Sequence Edits in a Minibinder Against Protein ElaA

The target was protein ElaA from Nocardioides, or possibly one domain of it.

Target sequence: MLEESRLVHLTWLHLHHRDITGRQMHDLLRLRHQVFVIEQECPDYADIDGLDVAGDTHHVLGLDGDRLVAVSRVLSPGLHGERVRIGRVVVAPEGRGTGVGHQLMAETLALCEQQWPGHPILLSAQAHLTDYYGRYGFVAVGEVYLEDDIPHLDMVRPG

Starting binder sequence: QAPVSRRRVREMAGPRLRRAIRNFRIMRTQLEWVGDPYVDPEIMREYVRRVREALREAGGEVSPRERRRAREFLAAYLPYLR

The two are predicted to dock like this:
Amino acid sequence: MLEESRLVHLTWLHLHHRDITGRQMHDLLRLRHQVFVIEQECPDYADIDGLDVAGDTHHVLGLDGDRLVAVSRVLSPGLHGERVRIGRVVVAPEGRGTGVGHQLMAETLALCEQQWPGHPILLSAQAHLTDYYGRYGFVAVGEVYLEDDIPHLDMVRPG
Amino acid sequence: QAPVSRRRVREMAGPRLRRAIRNFRIMRTQLEWVGDPYVDPEIMREYVRRVREALREAGGEVSPRERRRAREFLAAYLPYLR
Repeated sequence: MLEESRLVHLTWLHLHHRDITGRQMHDLLRLRHQVFVIEQECPDYADIDGLDVAGDTHHVLGLDGDRLVAVSRVLSPGLHGERVRIGRVVVAPEGRGTGVGHQLMAETLALCEQQWPGHPILLSAQAHLTDYYGRYGFVAVGEVYLEDDIPHLDMVRPG
Repeated sequence: QAPVSRRRVREMAGPRLRRAIRNFRIMRTQLEWVGDPYVDPEIMREYVRRVREALREAGGEVSPRERRRAREFLAAYLPYLR
């Protein structure tokens, strides 16, 4: 259920890494850095891992006018495991609590289906968000593991 | 194995406090962007409590700046300490 009555309508881009301009790549990496490194105070987090421009990696960008407010990364099958993998999901502070996170997930899943129809999709979720991702068809698999002392589960959306 | 604590081997208080605050920030960022229907106040309380406990255990082992930051953190999240 979306709470879009107060949302700014965003422009959504689904981009293969070879189609991303230098400005777009800069802006998406800046947003990830601002959240994962600066906001979370994790200066040793290796957010840029070489996969942003590998294989058939795609990026989802959500723009409010010229301002980037949401991103996700989709790794092609075979690049990091056998499944399509969603990660690097970020909503800028100004987009939080406005339904932008739901729009981002919907756009990310649409990209996955468009590019790899019927392929299963994997993500790593904080364990307390299992119900959230469950609404998108993800089911927890494997054992709980700790990352930064936070319980996580791998979750798979079947093809 | 350095014997730096009264409880045999344990991590120094400064790194523990910094990690507790970092872990809260990582957890909170996810809760903020998923939105209100999925915010779990028990998760917030747990991670705020971890910061409070790490600060209490730190005693004089952390810098004044680190202590001030941790106190400002706890003041901002006071409702979760009840």

All structures and binding outcomes here are computed predictions, with no measured affinities behind them.

1. The first variant changed I to V at position 26 and W to M at position 33, both in the binder's first helix. Predicted binding was stronger, and it became the incumbent. V26 kept the target's Q40 and I150 but gave up C42 and D148. W33 had lain against target V89, V91, R96, G101 and Y132, whereas M33 settled against V90, V91 and R96. Binder Y38 also lost its packing with target Y132 and R135. Flexible methionine may fit this partly hydrophobic patch more easily than a rigid indole, although neither edit was tested alone.

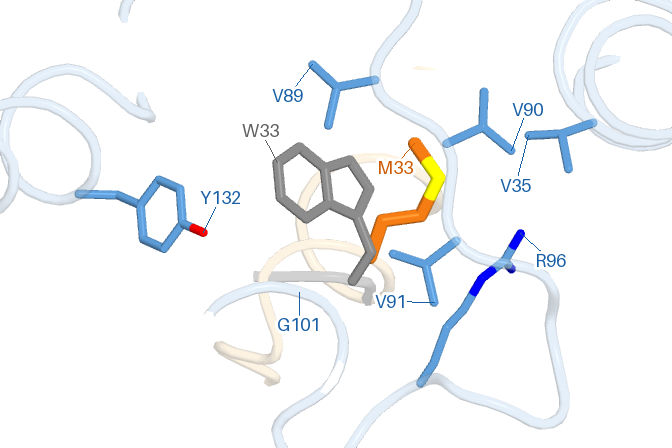
W to M at position 33, with the old side chain in gray, the new one in orange, and target residues including V90, V91 and R96 in blue. Dashes in these pictures mark polar contacts in a single prediction; the text goes by what most predictions agree on, which may be fewer bonds.

2. Changing R to E at position 8 and Y to D at position 47 was predicted to be strongly deleterious, and no reliable binding arrangement emerged. Binder R8, in a loop, had made no lasting contact, while Y47 in the second helix had only grazed target I150 and P151. An aspartate there might be repelled by the target's nearby D149.

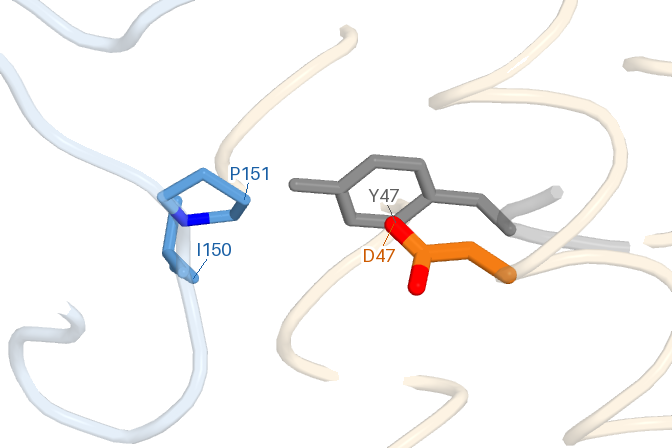
Y to D at position 47, with target I150 and P151.

3. With R to I at position 22 and V to A at position 34, the modelled interface deteriorated. Binder R22 had rested against target C42 and formed a salt bridge with D148; isoleucine, short and uncharged, met only E41. At the end of the first helix, A34 kept target Y132 but no longer reached L129. Either loss could have contributed.

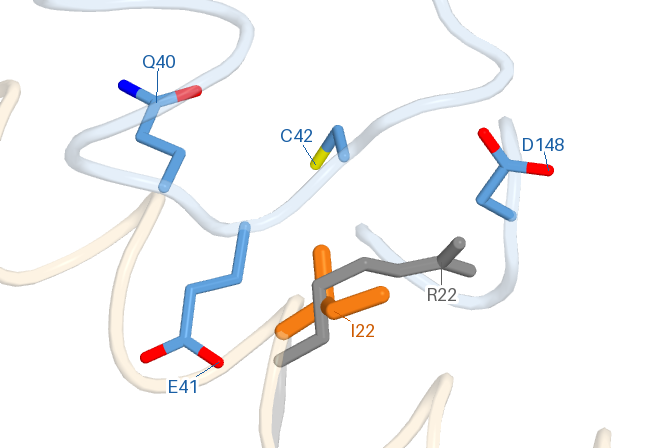
R to I at position 22, with target E41, C42 and D148.

4. The edits R to N at position 19 and M to Y at position 33 were predicted to destabilize the complex greatly. Binder R19 had formed a salt bridge with target D149, which asparagine only brushed. Y33 met the same target residues as methionine, so its contacts revealed no penalty. Binder R22 also lost its bridge to D148, and R50 its hydrogen bond to the D149 backbone, suggesting a loosened hold on this acidic target loop.

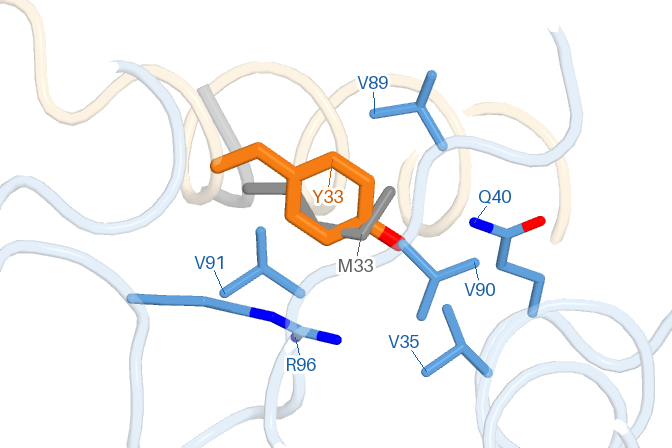
M to Y at position 33, with target V90, V91 and R96.

5. The next variant carried N to D at position 23 and Y to F at position 47, and its predicted binding was weaker. Binder N23 had hydrogen-bonded to the target's D148 backbone and leaned on I150. D23 made only glancing contact with D149 and I150, and F47 made no persistent contact. The links from binder R22 and R50 to that loop disappeared again, perhaps because a carboxylate was unwelcome beside the target's aspartates.

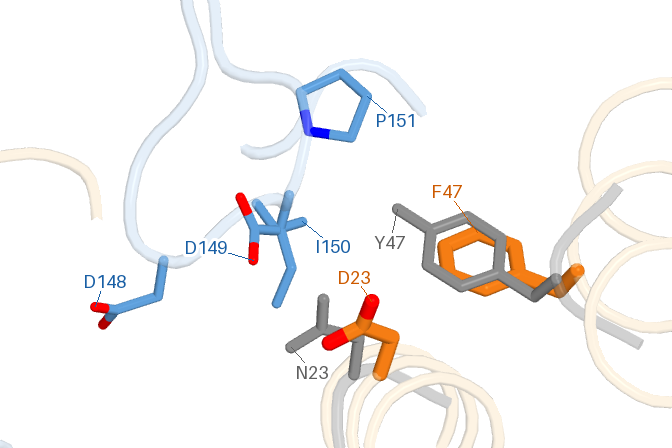
N to D at position 23 and Y to F at position 47, with target D148, D149, I150 and P151.

6. Replacing T with R at position 29 and M with V at position 33 was predicted to be highly deleterious, leaving the binder's placement uncertain. Binder T29 had hydrogen-bonded to target E39 and nestled against Q40, where arginine may have been too bulky despite its complementary charge. Valine may also have been too short to fill methionine's place beside target V90 and V91.

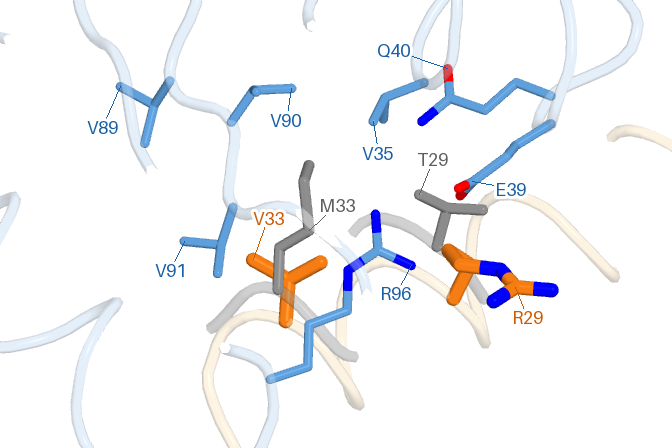
T to R at position 29 and M to V at position 33, with target residues including E39, Q40, V90 and V91.

7. Changing N to A at position 23 and I to V at position 43 was predicted to stabilize the complex, and this variant became the incumbent. Binder A23 gave up the hydrogen bond to the target's D148 backbone and lay lightly against D148, D149 and I150. V43, in the second helix, met target H128 as isoleucine had. The contacts did not explain the gain, though alanine's preference for helices may have helped.

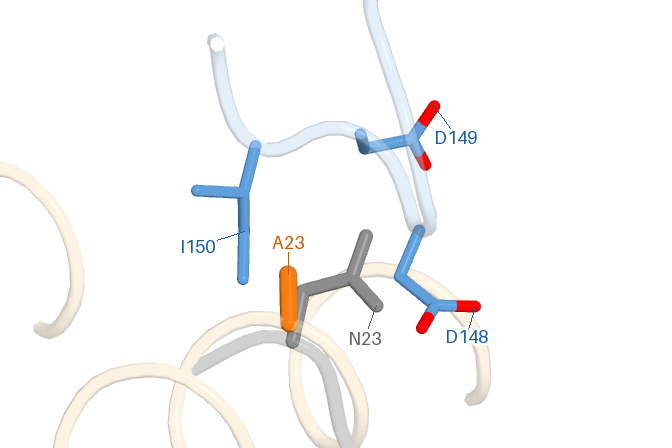
N to A at position 23, with target D148, D149 and I150.

8. The first helix received R to N at position 19, A to Y at position 23, R to Y at position 25 and Q to L at position 30. Predicted binding was much weaker, with no dependable model of the complex. The edits removed the charges that had paired binder R19 with target D149 and binder R25 with E41. They also put a large ring beside target D148 and replaced the polar Q30, which had lain against target Q126 and L129. No single cause could be separated out.

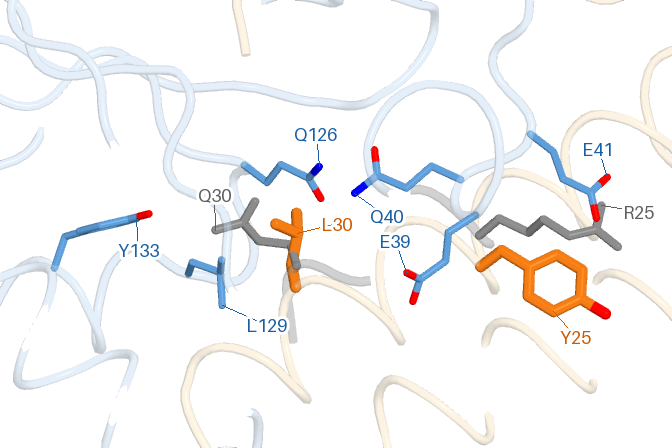
R to Y at position 25 and Q to L at position 30, with target residues including E41, Q126 and L129.

9. A variant combining L to N at position 31, G to A at position 35, V to T at position 39 and I in place of V at position 43 was predicted to be deleterious. Binder N31 traded packing against target H128 for a hydrogen bond, and loop residue A35 gained contact with target G101 and H102. However, T39 lost valine's faint contact with target L129, and binder M27 left H128, although I43 stayed against it. The new interactions may not have repaid the loss of nonpolar contact around that histidine.

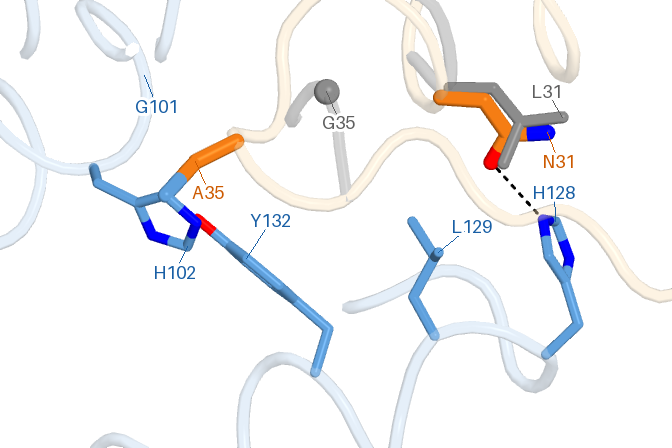
L to N at position 31 and G to A at position 35, with target residues including G101, H102 and H128.

10. The modelled interface deteriorated after the edits M to Y at position 27 and D to Y at position 36. Binder Y27 still met target H128, but L31 no longer did. In the binder's loop, D36 had lain against target Y132 and formed a salt bridge with R135. Tyrosine kept Y132 and added L129, but could not supply the charge pair, a possible cost of the exchange.

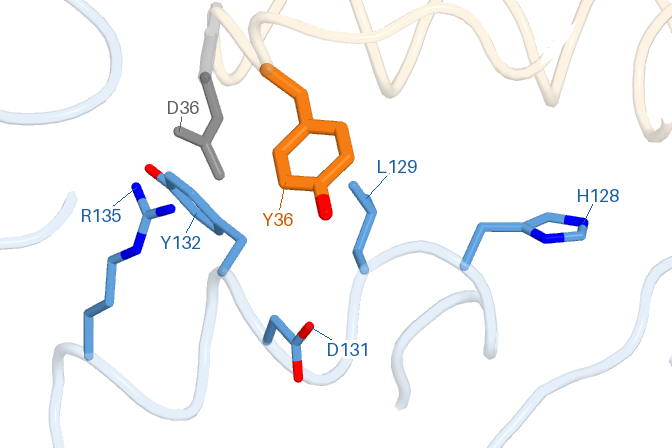
D to Y at position 36, with target residues including L129, Y132 and R135.

11. Together, R to L at position 16, D to G at position 36, R to L at position 50 and L to R at position 78 were predicted to destabilize the complex severely. Binder G36 lost target Y132 and R135, and L50 lost arginine's hydrogen bond to the target's D149 backbone. New contacts from binder M27 to target I150, and from binder Y38 to Y132 and R135, did not compensate. Positions 16 and 78 stayed clear of the target, so any effect there was probably indirect, perhaps through the binder's fold.

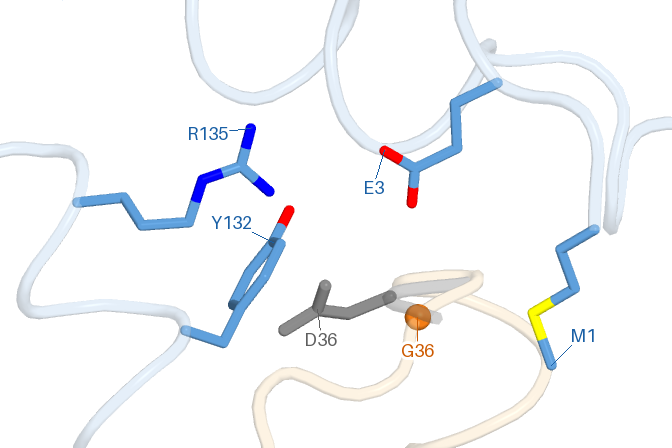
D to G at position 36, with target residues including Y132 and R135.

12. The edits A to L at position 23, R to V at position 25, Q to N at position 30 and M to I at position 33 made predicted binding far weaker, and the binder could not be placed with confidence. Valine could not reproduce the salt bridge from binder R25 to target E41, and asparagine shortened the reach toward Q126 and L129. Leucine may have crowded the target's D148 loop, while branched isoleucine may have fitted poorly where methionine had met target V35, V90, V91 and R96.

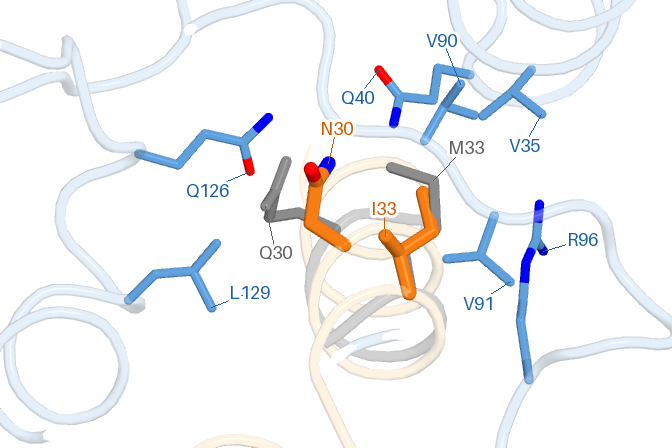
Q to N at position 30 and M to I at position 33, with target residues including V90, V91, Q126 and L129.

13. Changing V to T at position 34, G to D at position 35, Y to P at position 38 and Y to R at position 47 was predicted to be beneficial, and the variant became the incumbent. Binder G35 had only skimmed target H102; D35 hydrogen-bonded to the backbone of G97, G99 and G101 and lay against G99 and H102. Backbone amides at the start of a helix, as here, commonly welcome a carboxylate. Binder R47 exchanged tyrosine's contact with target I150 for a salt bridge and a backbone hydrogen bond to D149. T34 retained target Y132, and P38, like tyrosine, only brushed R135.

Elsewhere, binder M27, P37 and V39 gained contact with target I150, Y132 and H128, respectively. Binder L31 left H128, and D36 lost both Y132 and its bridge to R135, so that bridge was not indispensable. The new polar contacts offered a plausible explanation, but no edit was isolated.

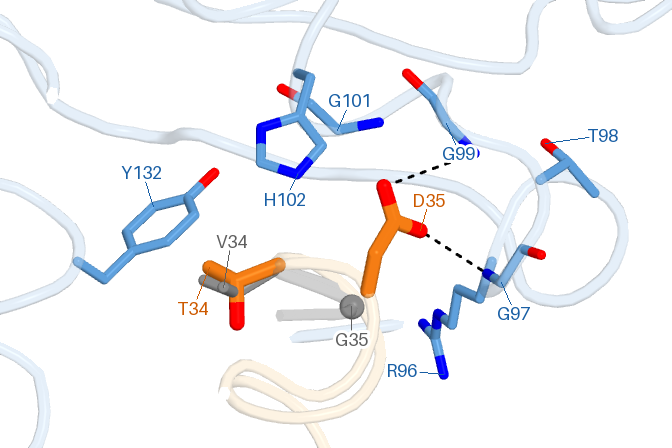
V to T at position 34 and G to D at position 35, with target residues including G97, G99, G101, H102 and Y132.

14. Predicted binding weakened with R to Q at position 47 and V to A at position 62. Binder Q47 rested against target P151, losing both links to D149. Binder Q30 lost target L129 and a hydrogen bond to Y133, and D35 lost its packing against G99, although L31 regained H128 and R50 regained the D149 backbone. Since loop position 62 stayed away from the target, the lost charge at 47 was the likelier cause.

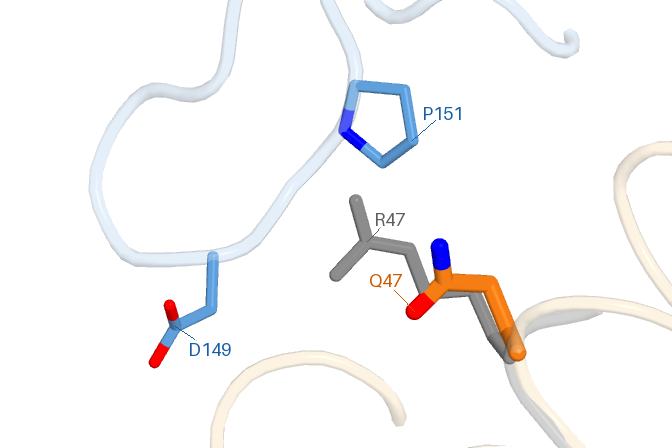
R to Q at position 47, with target D149 and P151 and the old binder laid onto the new pose.

15. Another variant introduced R to N at position 22, R to H at position 25, M to L at position 27 and T to D at position 29. It was predicted to be strongly deleterious and yielded no trustworthy binding mode. Binder R22 had bridged to target D44 and D148, R25 had bridged to E41, and M27 had lain against H128 and I150. Removing those arginines while placing an aspartate beside target E39 probably spoiled the charge match with this acidic surface.

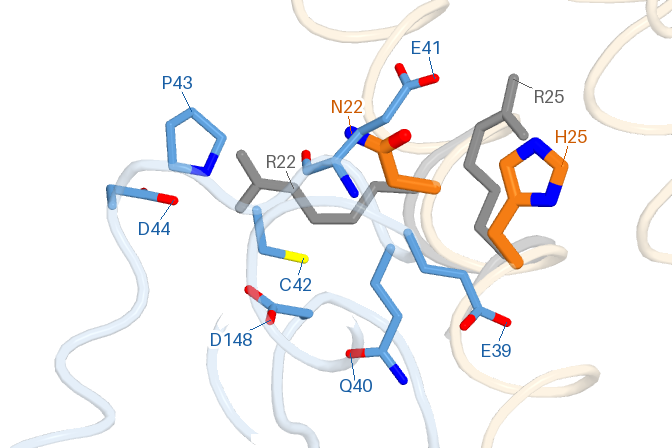
R to N at position 22 and R to H at position 25, with target residues including E41, D44 and D148 and the variant laid onto the earlier design's pose.

16. Substituting V for R at position 22 and A for V at position 43 was predicted to destabilize the complex. Like isoleucine earlier, binder V22 met only target E41, giving up C42 and the bridges to D44 and D148. A43 scarcely reached target H128. Binder V39 also left H128, P37 left Y132, and Q30 lost its hydrogen bond to Y133, suggesting that the shorter side chains disturbed the wider fit.

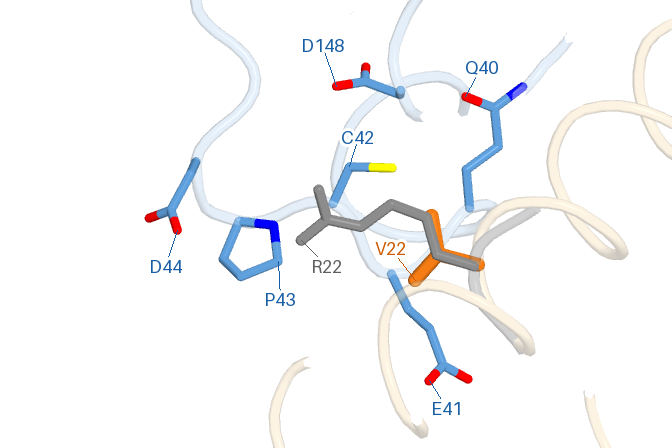
R to V at position 22, with target residues including E41, C42, D44 and D148.

The best design overall was variant 13, which also carried the edits of variants 1 and 7. Its predicted binding was much stronger than that of the starting binder, and its interface was modelled with confidence.

Final binder sequence: QAPVSRRRVREMAGPRLRRAIRAFRVMRTQLEMTDDPPVDPEVMRERVRRVREALREAGGEVSPRERRRAREFLAAYLPYLR

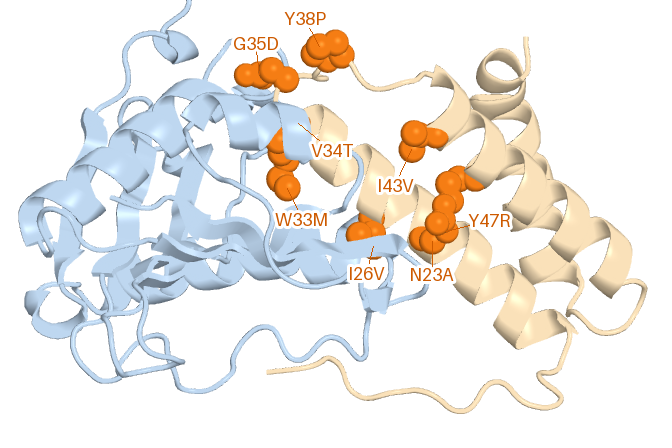
The final complex, with the target in pale blue, the binder in pale orange, and side chains that differ from the start as orange spheres.

Because edits always came in groups, preferences at single positions remained inferences. The predictions favored long, positive side chains facing the target's acidic loops: binder R22 against D44 and D148, R25 and R69 against E41, and R47 and R50 against D149. They favored negative charge where the target offered suitable partners, with binder D35 at the G97 to G101 backbone and E32 beside R96.

Among the uncharged positions, the predictions favored flexible methionine at binder position 33 against target V90 and V91, small A23 and V26 against I150, and moderately sized nonpolar M27, V39 and V43 around H128. Binder T29 and Q30 supplied hydrogen bonds to target E39 and Y133, while T34 and P37 covered Y132. The predictions disfavored variants that removed the arginine at 22, 25, 47 or 50, put aspartate at 23, 29 or 47, placed a bulky residue at 23 or 29, or replaced M33 with an aromatic or branched side chain.